Editing a minibinder against molybdopterin synthase

The starting design is a helical minibinder of 91 residues that rests its second and third helices against the catalytic subunit of a bacterial molybdopterin synthase. All structures and effects here are computed, each effect by comparing predicted interfaces, and nothing has been measured.

Target: MEHITDQVLDPEVLKRETENPTCGALVVFEGTVRNHHRGRQVQRMEYTAYKPLAERVLQELEEETKQRFGVVECRIVHRIGELAIGEASVVIVVRSAHRGDAFDAAEWAIDTLKQRVPIWKNDFYTDGTRAYQDGVPLSACGSGEHDSTASDSASSRGS

Starting design: QTAYEAFEEQYKSYKNMTATEQIVLIMKYGNYVEGDKELGKLGEKLYYAYLNYMTLKKAGEDKEAEEAAYQEFQRRAQKTIDLLIELLRNQ

Modelled complex:
Amino acid sequence: MEHITDQVLDPEVLKRETENPTCGALVVFEGTVRNHHRGRQVQRMEYTAYKPLAERVLQELEEETKQRFGVVECRIVHRIGELAIGEASVVIVVRSAHRGDAFDAAEWAIDTLKQRVPIWKNDFYTDGTRAYQDGVPLSACGSGEHDSTASDSASSRGS
Amino acid sequence: QTAYEAFEEQYKSYKNMTATEQIVLIMKYGNYVEGDKELGKLGEKLYYAYLNYMTLKKAGEDKEAEEAAYQEFQRRAQKTIDLLIELLRNQ
């Protein structure tokens, strides 16, 4: 399955593909486009990825998530192109025997995705301006919310 | 309009772009040339040079290292652009 797509995300595809009778837990995370960012109203947004590297990094992230948390399935798909308010930009599906591991894995996966994957978000504000979200620096992997109004500001990726 | 023509139009203002705008331009058009292994390697190295620069810029604590990282990012960006242009022309 592709990890990067320009199509509307359908979580049901990932849920069907990961069905496993040994699993008692399913966690689905959707990151959705919000109508504001840092106090400014967002009209729409665009996601850009470097697909060859993003695909490999996402595949590796899925495997690392499974190994770290002992979960059975971890599947990640990120949408690129122009998205409207409320549309899902990312879906993560985790399947595990028990719920605690699934929640922990899903949270770790989305946080780590934001740190590692070459995906940029460009917000289009209702006042006619736009700003790129910078990538999260590897050595500063906290919230990743270095604020700047300039187009080269440190990034906060929406979810 | 071809991908090459669209790239060249945007590339006219490249020197006035931020590092983030520059790498997004390169990566956006790099996607038009899927499967080229040399471009893939250059793009990966460029991305990590970008992250290193952005880390140092955010910290703001070592201006010499920040400048060196910026120059390394620019060097890798130009190398990637040179190959990208060649590949886009062949589309």
């Amino acid at each position: 399955m592709e990890h990067i797509t320009d199509q509307v995300l359908d979580p049901e595809v990932l849920k069907r593909e990961t069905e496993n009778p040994t699993c008692g837990a399913l966690v689905v995370f959707e990151g959705t486009v919000r109508n504001h960012h840092r106090g400014r109203q967002v009209q729409r947004m665009e996601y850009t990825a470097y697909k060859p590297l993003a695909e490999r990094v996402l595949q590796e992230l899925e495997e690392e998530t499974k190994q770290r948390f002992g979960v059975v399935e971890c599947r990640i798909v990120h949408r690129i192109g122009e998205l409207a308010i409320g549309e899902a930009s990312v879906v993560i599906v985790v399947r595990s025997a028990h719920r605690g591991d699934a929640f922990d894995a899903a949270e770790w996966a989305i946080d780590t995705l934001k740190q590692r994957v070459p995906i940029w978000k460009n917000d289009f504000y209702t006042d006619g301006t736009r700003a790129y979200q910078d990538g999260v620096p590897l050595s500063a992997c906290g919230s990743g919310e270095h604020d700047s109004t300039a187009s080269d500001s440190a990034s906060s990726r929406g979810s | 309009q071809t991908a090459y023509e669209a790239f060249e139009e945007q590339y006219k203002s490249y020197k006035n772009m931020t590092a983030t705008e520059q790498i997004v331009l390169i990566m956006k058009y790099g996607n038009y040339v899927e499967g080229d292994k040399e471009l893939g390697k250059l793009g990966e190295k460029l991305y990590y040079a970008y992250l290193n620069y952005m880390t140092l810029k955010k910290a703001g604590e070592d201006k010499e290292a920040e400048e060196a990282a910026y120059q390394e990012f620019q060097r890798r960006a130009q190398k990637t652009i040179d190959l990208l242009i060649e590949l886009l022309r062949n589309q």

From helix 2, binder Ile23, Val24 and Met27 lie against target Trp120, while Thr20 and Glu21 meet target Tyr132. From helix 3, binder Tyr47 and Tyr50 also touch Trp120, and Tyr47 extends to target Leu53, Val117 and Pro118, hydrogen bonding to the backbone of Arg116 and Val117. Each round edits the baseline, the best design so far.

1. Binder Ile23 packs against target Trp120, and Leu39 grazes target Tyr50. What does I23K/L39Q do? It is predicted to destabilize the complex severely, and the baseline stays. No reliable pose emerges, so new contacts cannot be assigned. Both edits replace hydrophobic side chains with polar ones, which could spoil the packing on Trp120 or the binder's own fold.

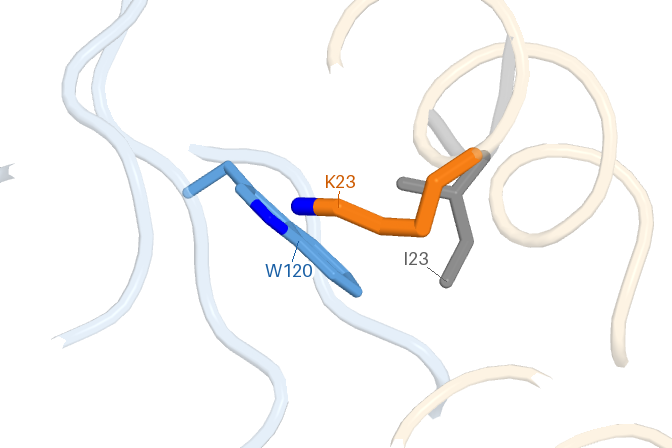
I23K beside target Trp120, with the variant laid onto the earlier pose; in close-ups the old side chain is gray, the new one orange and target residues blue. In every panel, a dashed line is a polar contact in that particular model; only those that persist from model to model count as bonds in the text.

2. Binder Asn31 hydrogen bonds to the backbone of target Ala49 and Lys51 and leans on Lys51. How does N31S fare? The edit is predicted to be deleterious and is dropped. Ser31 makes no lasting contact, probably being too short to reach that backbone. As the pose shifts, binder Gly40 gains a backbone hydrogen bond to target Tyr50, but binder Tyr50 leaves Trp120.

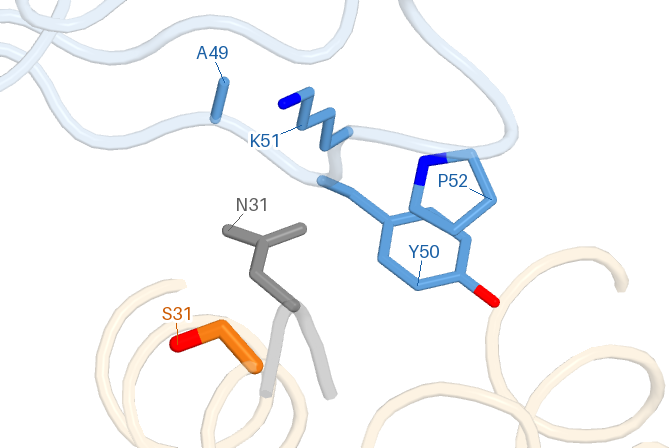
N31S with target Ala49, Tyr50, Lys51 and Pro52.

3. Binder Glu44 touches target Leu53 and forms a salt bridge with Arg56, while Lys58 rests on target His146. What follows from E44L/K58I? The pair is predicted to be very harmful and is discarded. Leu44 still meets Leu53 but cannot pair with Arg56, and Ile58 lies against target Val136. The lost salt bridge is a plausible cause, though the edits are not tested separately.

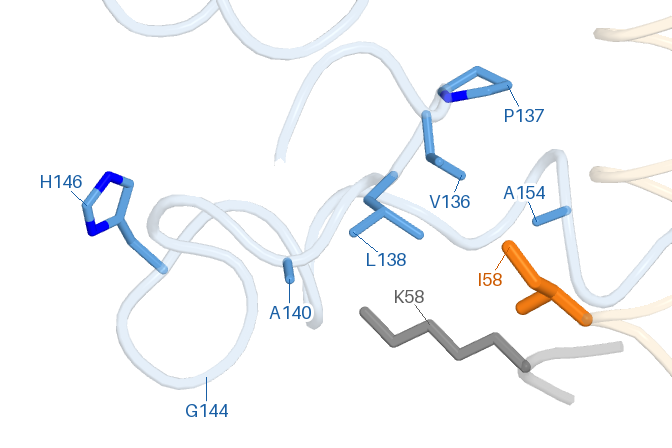
K58I with target Val136, Pro137, Leu138 and His146.

4. Binder Asn31 still bonds to the backbone of target Ala49 and Lys51. What about N31H? It is predicted to destabilize the complex, so Asn31 remains. His31 keeps the Ala49 bond and touches target Lys51 and Ile80, but loses the Lys51 bond. The binder moves, gaining a salt bridge from Lys28 to target Glu46 and backbone bonds to target Tyr50, while Tyr47 loses its bonds to target Arg116 and Val117. Asparagine's amide, both donor and acceptor, seems to fit this backbone better than a ring or a short hydroxyl.

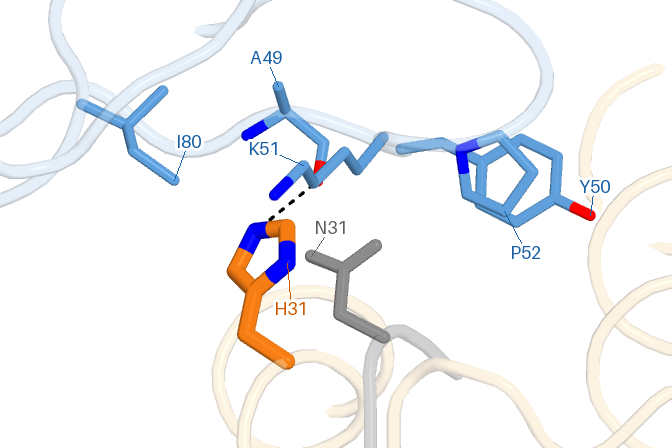
N31H with target Ala49, Tyr50, Lys51 and Ile80.

5. Binder Leu51 has no consistent target contact, and Lys58 lies against target His146. What is the effect of L51K/K58R? This pair is predicted to be beneficial and becomes the baseline. Binder Lys51 hydrogen bonds to the backbone of target Gln115 and touches Leu138, while Arg58 bonds to the backbone of target Gly135 and rests on Pro137. Long side chains with donor tips may help by reaching backbone carbonyls, but neither edit can be credited alone.

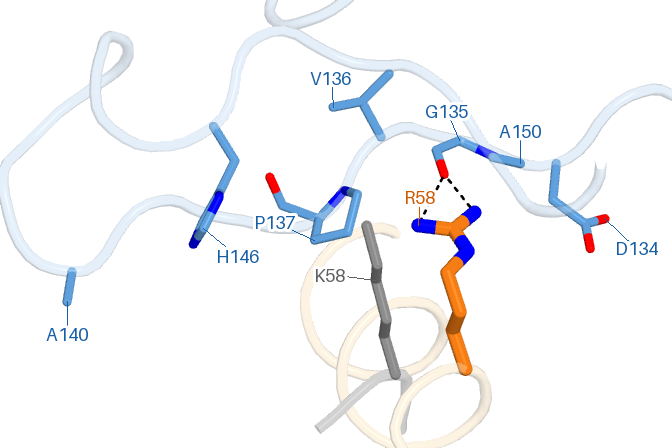
K58R with target Gly135, Val136, Pro137 and His146.

6. Binder Gly43, in helix 3, only brushes target Tyr50. What does G43V bring? It is predicted to stabilize the complex and is carried forward. Val43 packs against that tyrosine, probably filling space that glycine leaves empty. The pose adjusts, bringing binder Glu34 onto target Pro52. The gain comes despite the loss of hydrogen bonds from binder Tyr47 to target Val117 and from binder Lys51 to target Gln115.

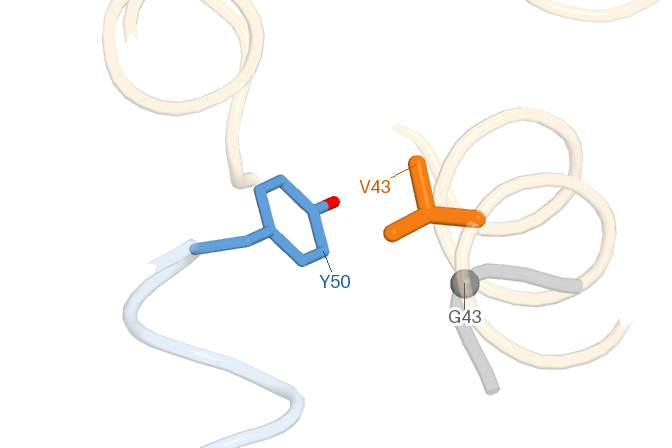
G43V with target Tyr50.

7. Binder Glu34, in a loop, now touches target Pro52, and Val43 touches target Tyr50. How does E34S/V43M compare? It is predicted to be helpful, and both edits join the baseline. Ser34 meets Tyr50 as well as Pro52, and Met43 stays on Tyr50, while a shift takes binder Asn31 off the side of target Lys51. A small loop residue and a flexible hydrophobic one may enclose the ring more snugly, though their shares are unknown.

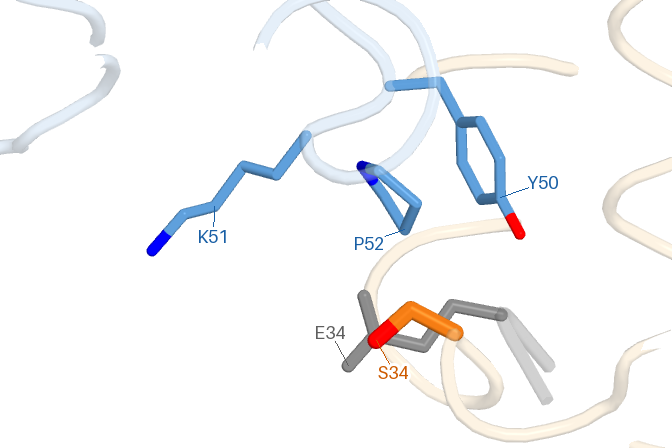
E34S with target Tyr50, Lys51 and Pro52.

8. Binder Ser34 sits against target Tyr50 and Pro52. What happens with S34P? The edit is predicted to be neutral, and serine stays. In a shifted pose, Pro34 touches only Pro52, which suggests that neither the serine hydroxyl nor its contact with Tyr50 is essential.

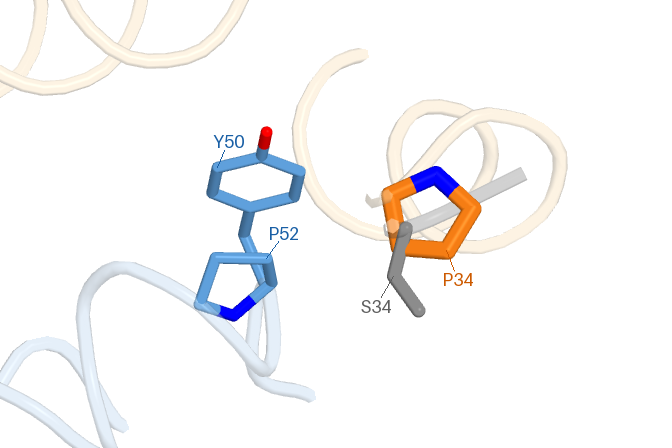
S34P with target Tyr50 and Pro52.

9. Binder Val24 packs against target Thr48 and Trp120, while Met54 by now has no persistent partner. What comes of V24L/M54D? The combination is predicted to be deleterious and is set aside. Leu24 keeps the same partners, Asp54 skims target Ser139, and binder Glu21 slips off target Tyr132. The larger leucine may nudge helix 2 out of place, or aspartate, a poor helix former, may weaken helix 3.

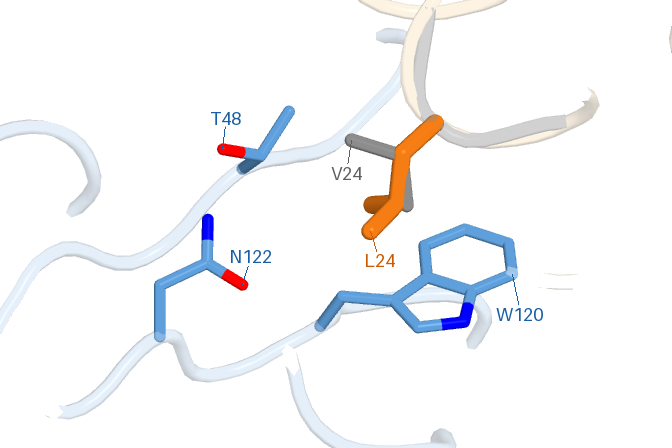
V24L with target Thr48, Trp120 and Asn122, the old binder laid onto the new pose.

10. Binder Met27 touches both target Tyr50 and Trp120. What does M27L change? It is predicted to be harmful, so methionine is retained. Leu27 meets the same rings in a shifted pose, and the contacts alone do not explain the loss. An unbranched, flexible chain may simply fit them better.

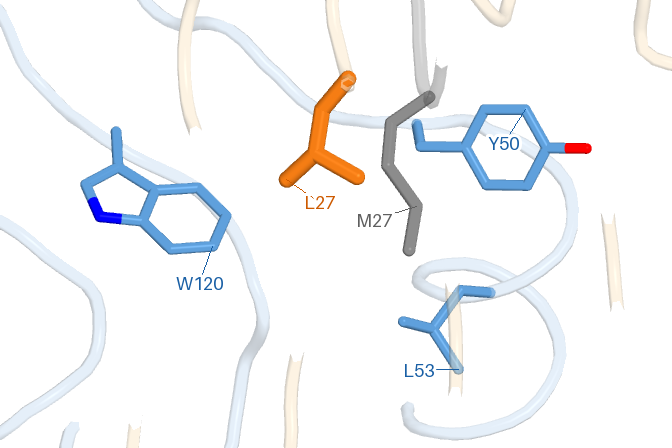
M27L with target Tyr50, Leu53 and Trp120.

11. Binder Lys28 rests on target Thr48, and Lys57 has no regular contact. How does K28S/K57M turn out? It is predicted to be harmless but brings no gain, leaving the baseline unchanged. Ser28 only grazes Thr48, Met57 brushes target Asp147, and binder Lys51 regains its bond to target Gln115 as the pose moves. Either these changes matter little or they cancel.

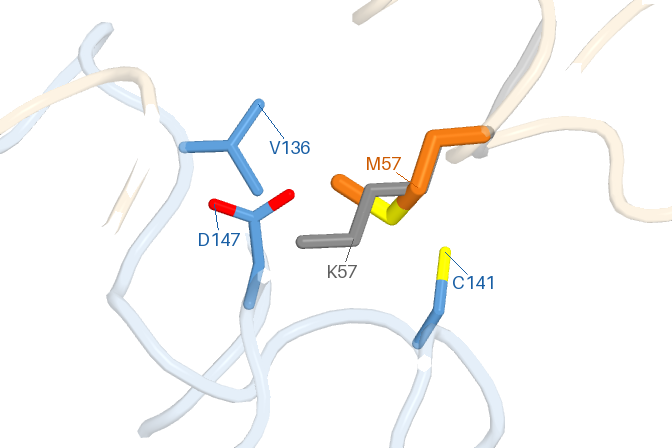
K57M with target Val136, Cys141 and Asp147, the old binder laid onto the new pose.

12. Neither binder Tyr48 nor Thr55 holds a contact with the target. What is the result of Y48L/T55Y? The pair is predicted to be neutral and is not adopted. Although the pose shifts, neither new side chain finds a lasting partner, so both positions probably lie outside the working interface.

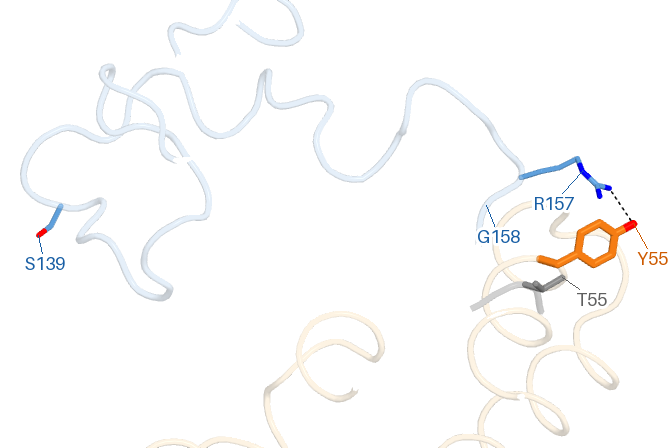
T55Y with target Ser139, Arg157 and Gly158.

13. Binder Glu21 lies against target Tyr132. What does E21D do? The edit is predicted neither to stabilize nor to destabilize the complex, and Glu21 stays. Asp21 trades Tyr132 for a salt bridge with target Arg130, and the accompanying shift brings binder Arg58 against target Asp134. The new charge pair may merely offset the lost packing.

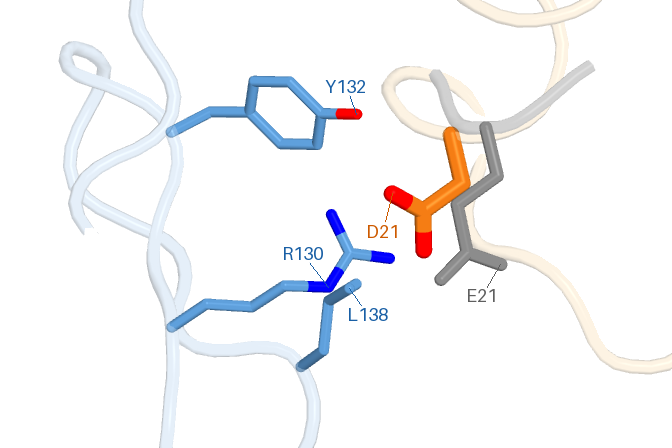
E21D with target Arg130, Tyr132 and Leu138.

14. Binder Arg58 now packs against target Pro137. How does R58Y fare? The swap is predicted to be neutral, so the baseline keeps arginine. Tyr58 also rests on Pro137, suggesting that this position does not need a positive charge.

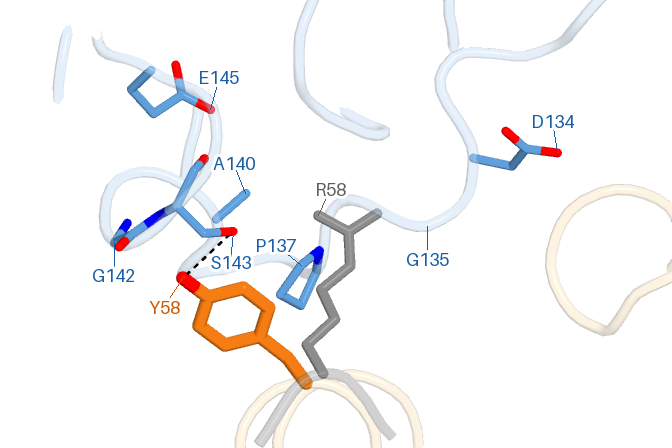
R58Y with target Asp134, Gly135, Pro137 and Ala140.

15. Binder Lys28 touches target Thr48, and Gly40 makes glancing contact with target Tyr50. What follows from K28T/G40W? The pair is predicted to destabilize the complex and is not kept. Thr28 scarcely reaches Thr48, Trp40 lies against target Pro52 and Arg56, and binder Tyr47 recovers its bond to target Val117. The added contacts do not account for a loss. Tryptophan may crowd the site, as shortening Lys28 appears tolerated in round 11, but threonine could also contribute.

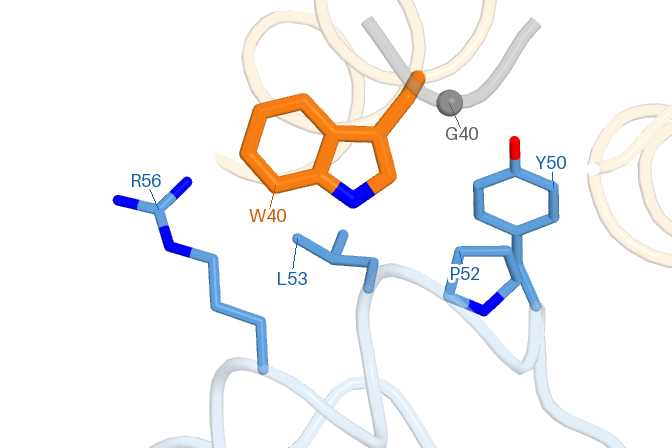
G40W with target Tyr50, Pro52, Leu53 and Arg56.

16. Binder Arg58 remains on target Pro137. What is the effect of R58E? Reversing the charge is predicted to be harmless, with no advantage, and the baseline stands. In a shifted pose, Glu58 leaves Pro137 and just brushes target Gly158. Position 58 therefore seems to contribute little in this baseline.

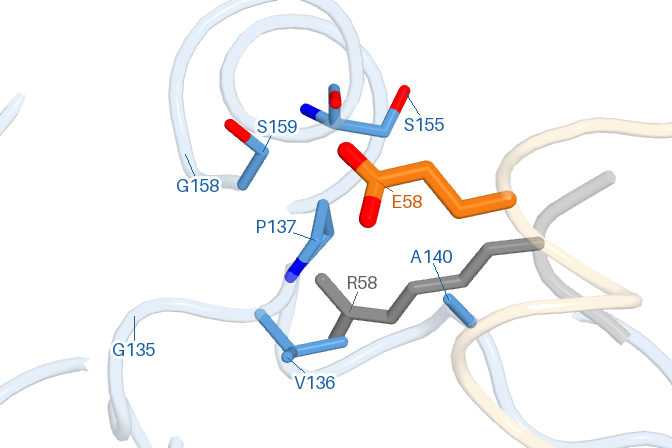
R58E with target Val136, Pro137 and Gly158.

The best design is the baseline from round 7, carrying E34S/G43M/L51K/K58R. Its modelled interface is confident, and it is predicted to form a far more stable complex than the starting design.

Final design: QTAYEAFEEQYKSYKNMTATEQIVLIMKYGNYVSGDKELGKLMEKLYYAYKNYMTLKRAGEDKEAEEAAYQEFQRRAQKTIDLLIELLRNQ

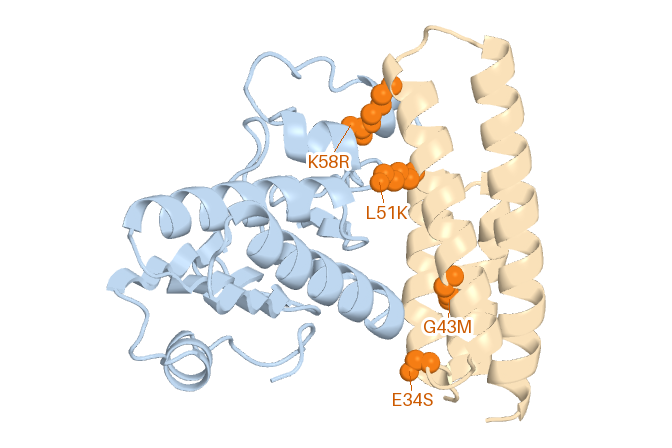
The whole final complex, with the target pale blue, the binder pale orange and side chains that differ from the start shown as orange spheres.

The predictions favor a binder that covers target Trp120 and Tyr50 with well-fitted hydrophobic side chains. Binder Ile23, Val24, Tyr47 and Tyr50 surround Trp120, and Met27, preferred over leucine, spans both rings. Position 43 does better with a hydrophobic side chain against target Tyr50 than with glycine, while serine or proline serves at 34, beside target Pro52.

Around this patch, the predictions favor Asn31 for bonding to the backbone of target Ala49 and Lys51, and they support keeping Glu44 opposite target Arg56 and Tyr47 bonded to the backbone of target Arg116. Binder positions 21, 48, 55, 57 and 58 look more permissive. Serine or histidine at 31 is disfavored. Judging only from paired edits, so are polar residues at 23 and 39, leucine at 44 with isoleucine at 58, leucine at 24 with aspartate at 54, and tryptophan at 40 with threonine at 28.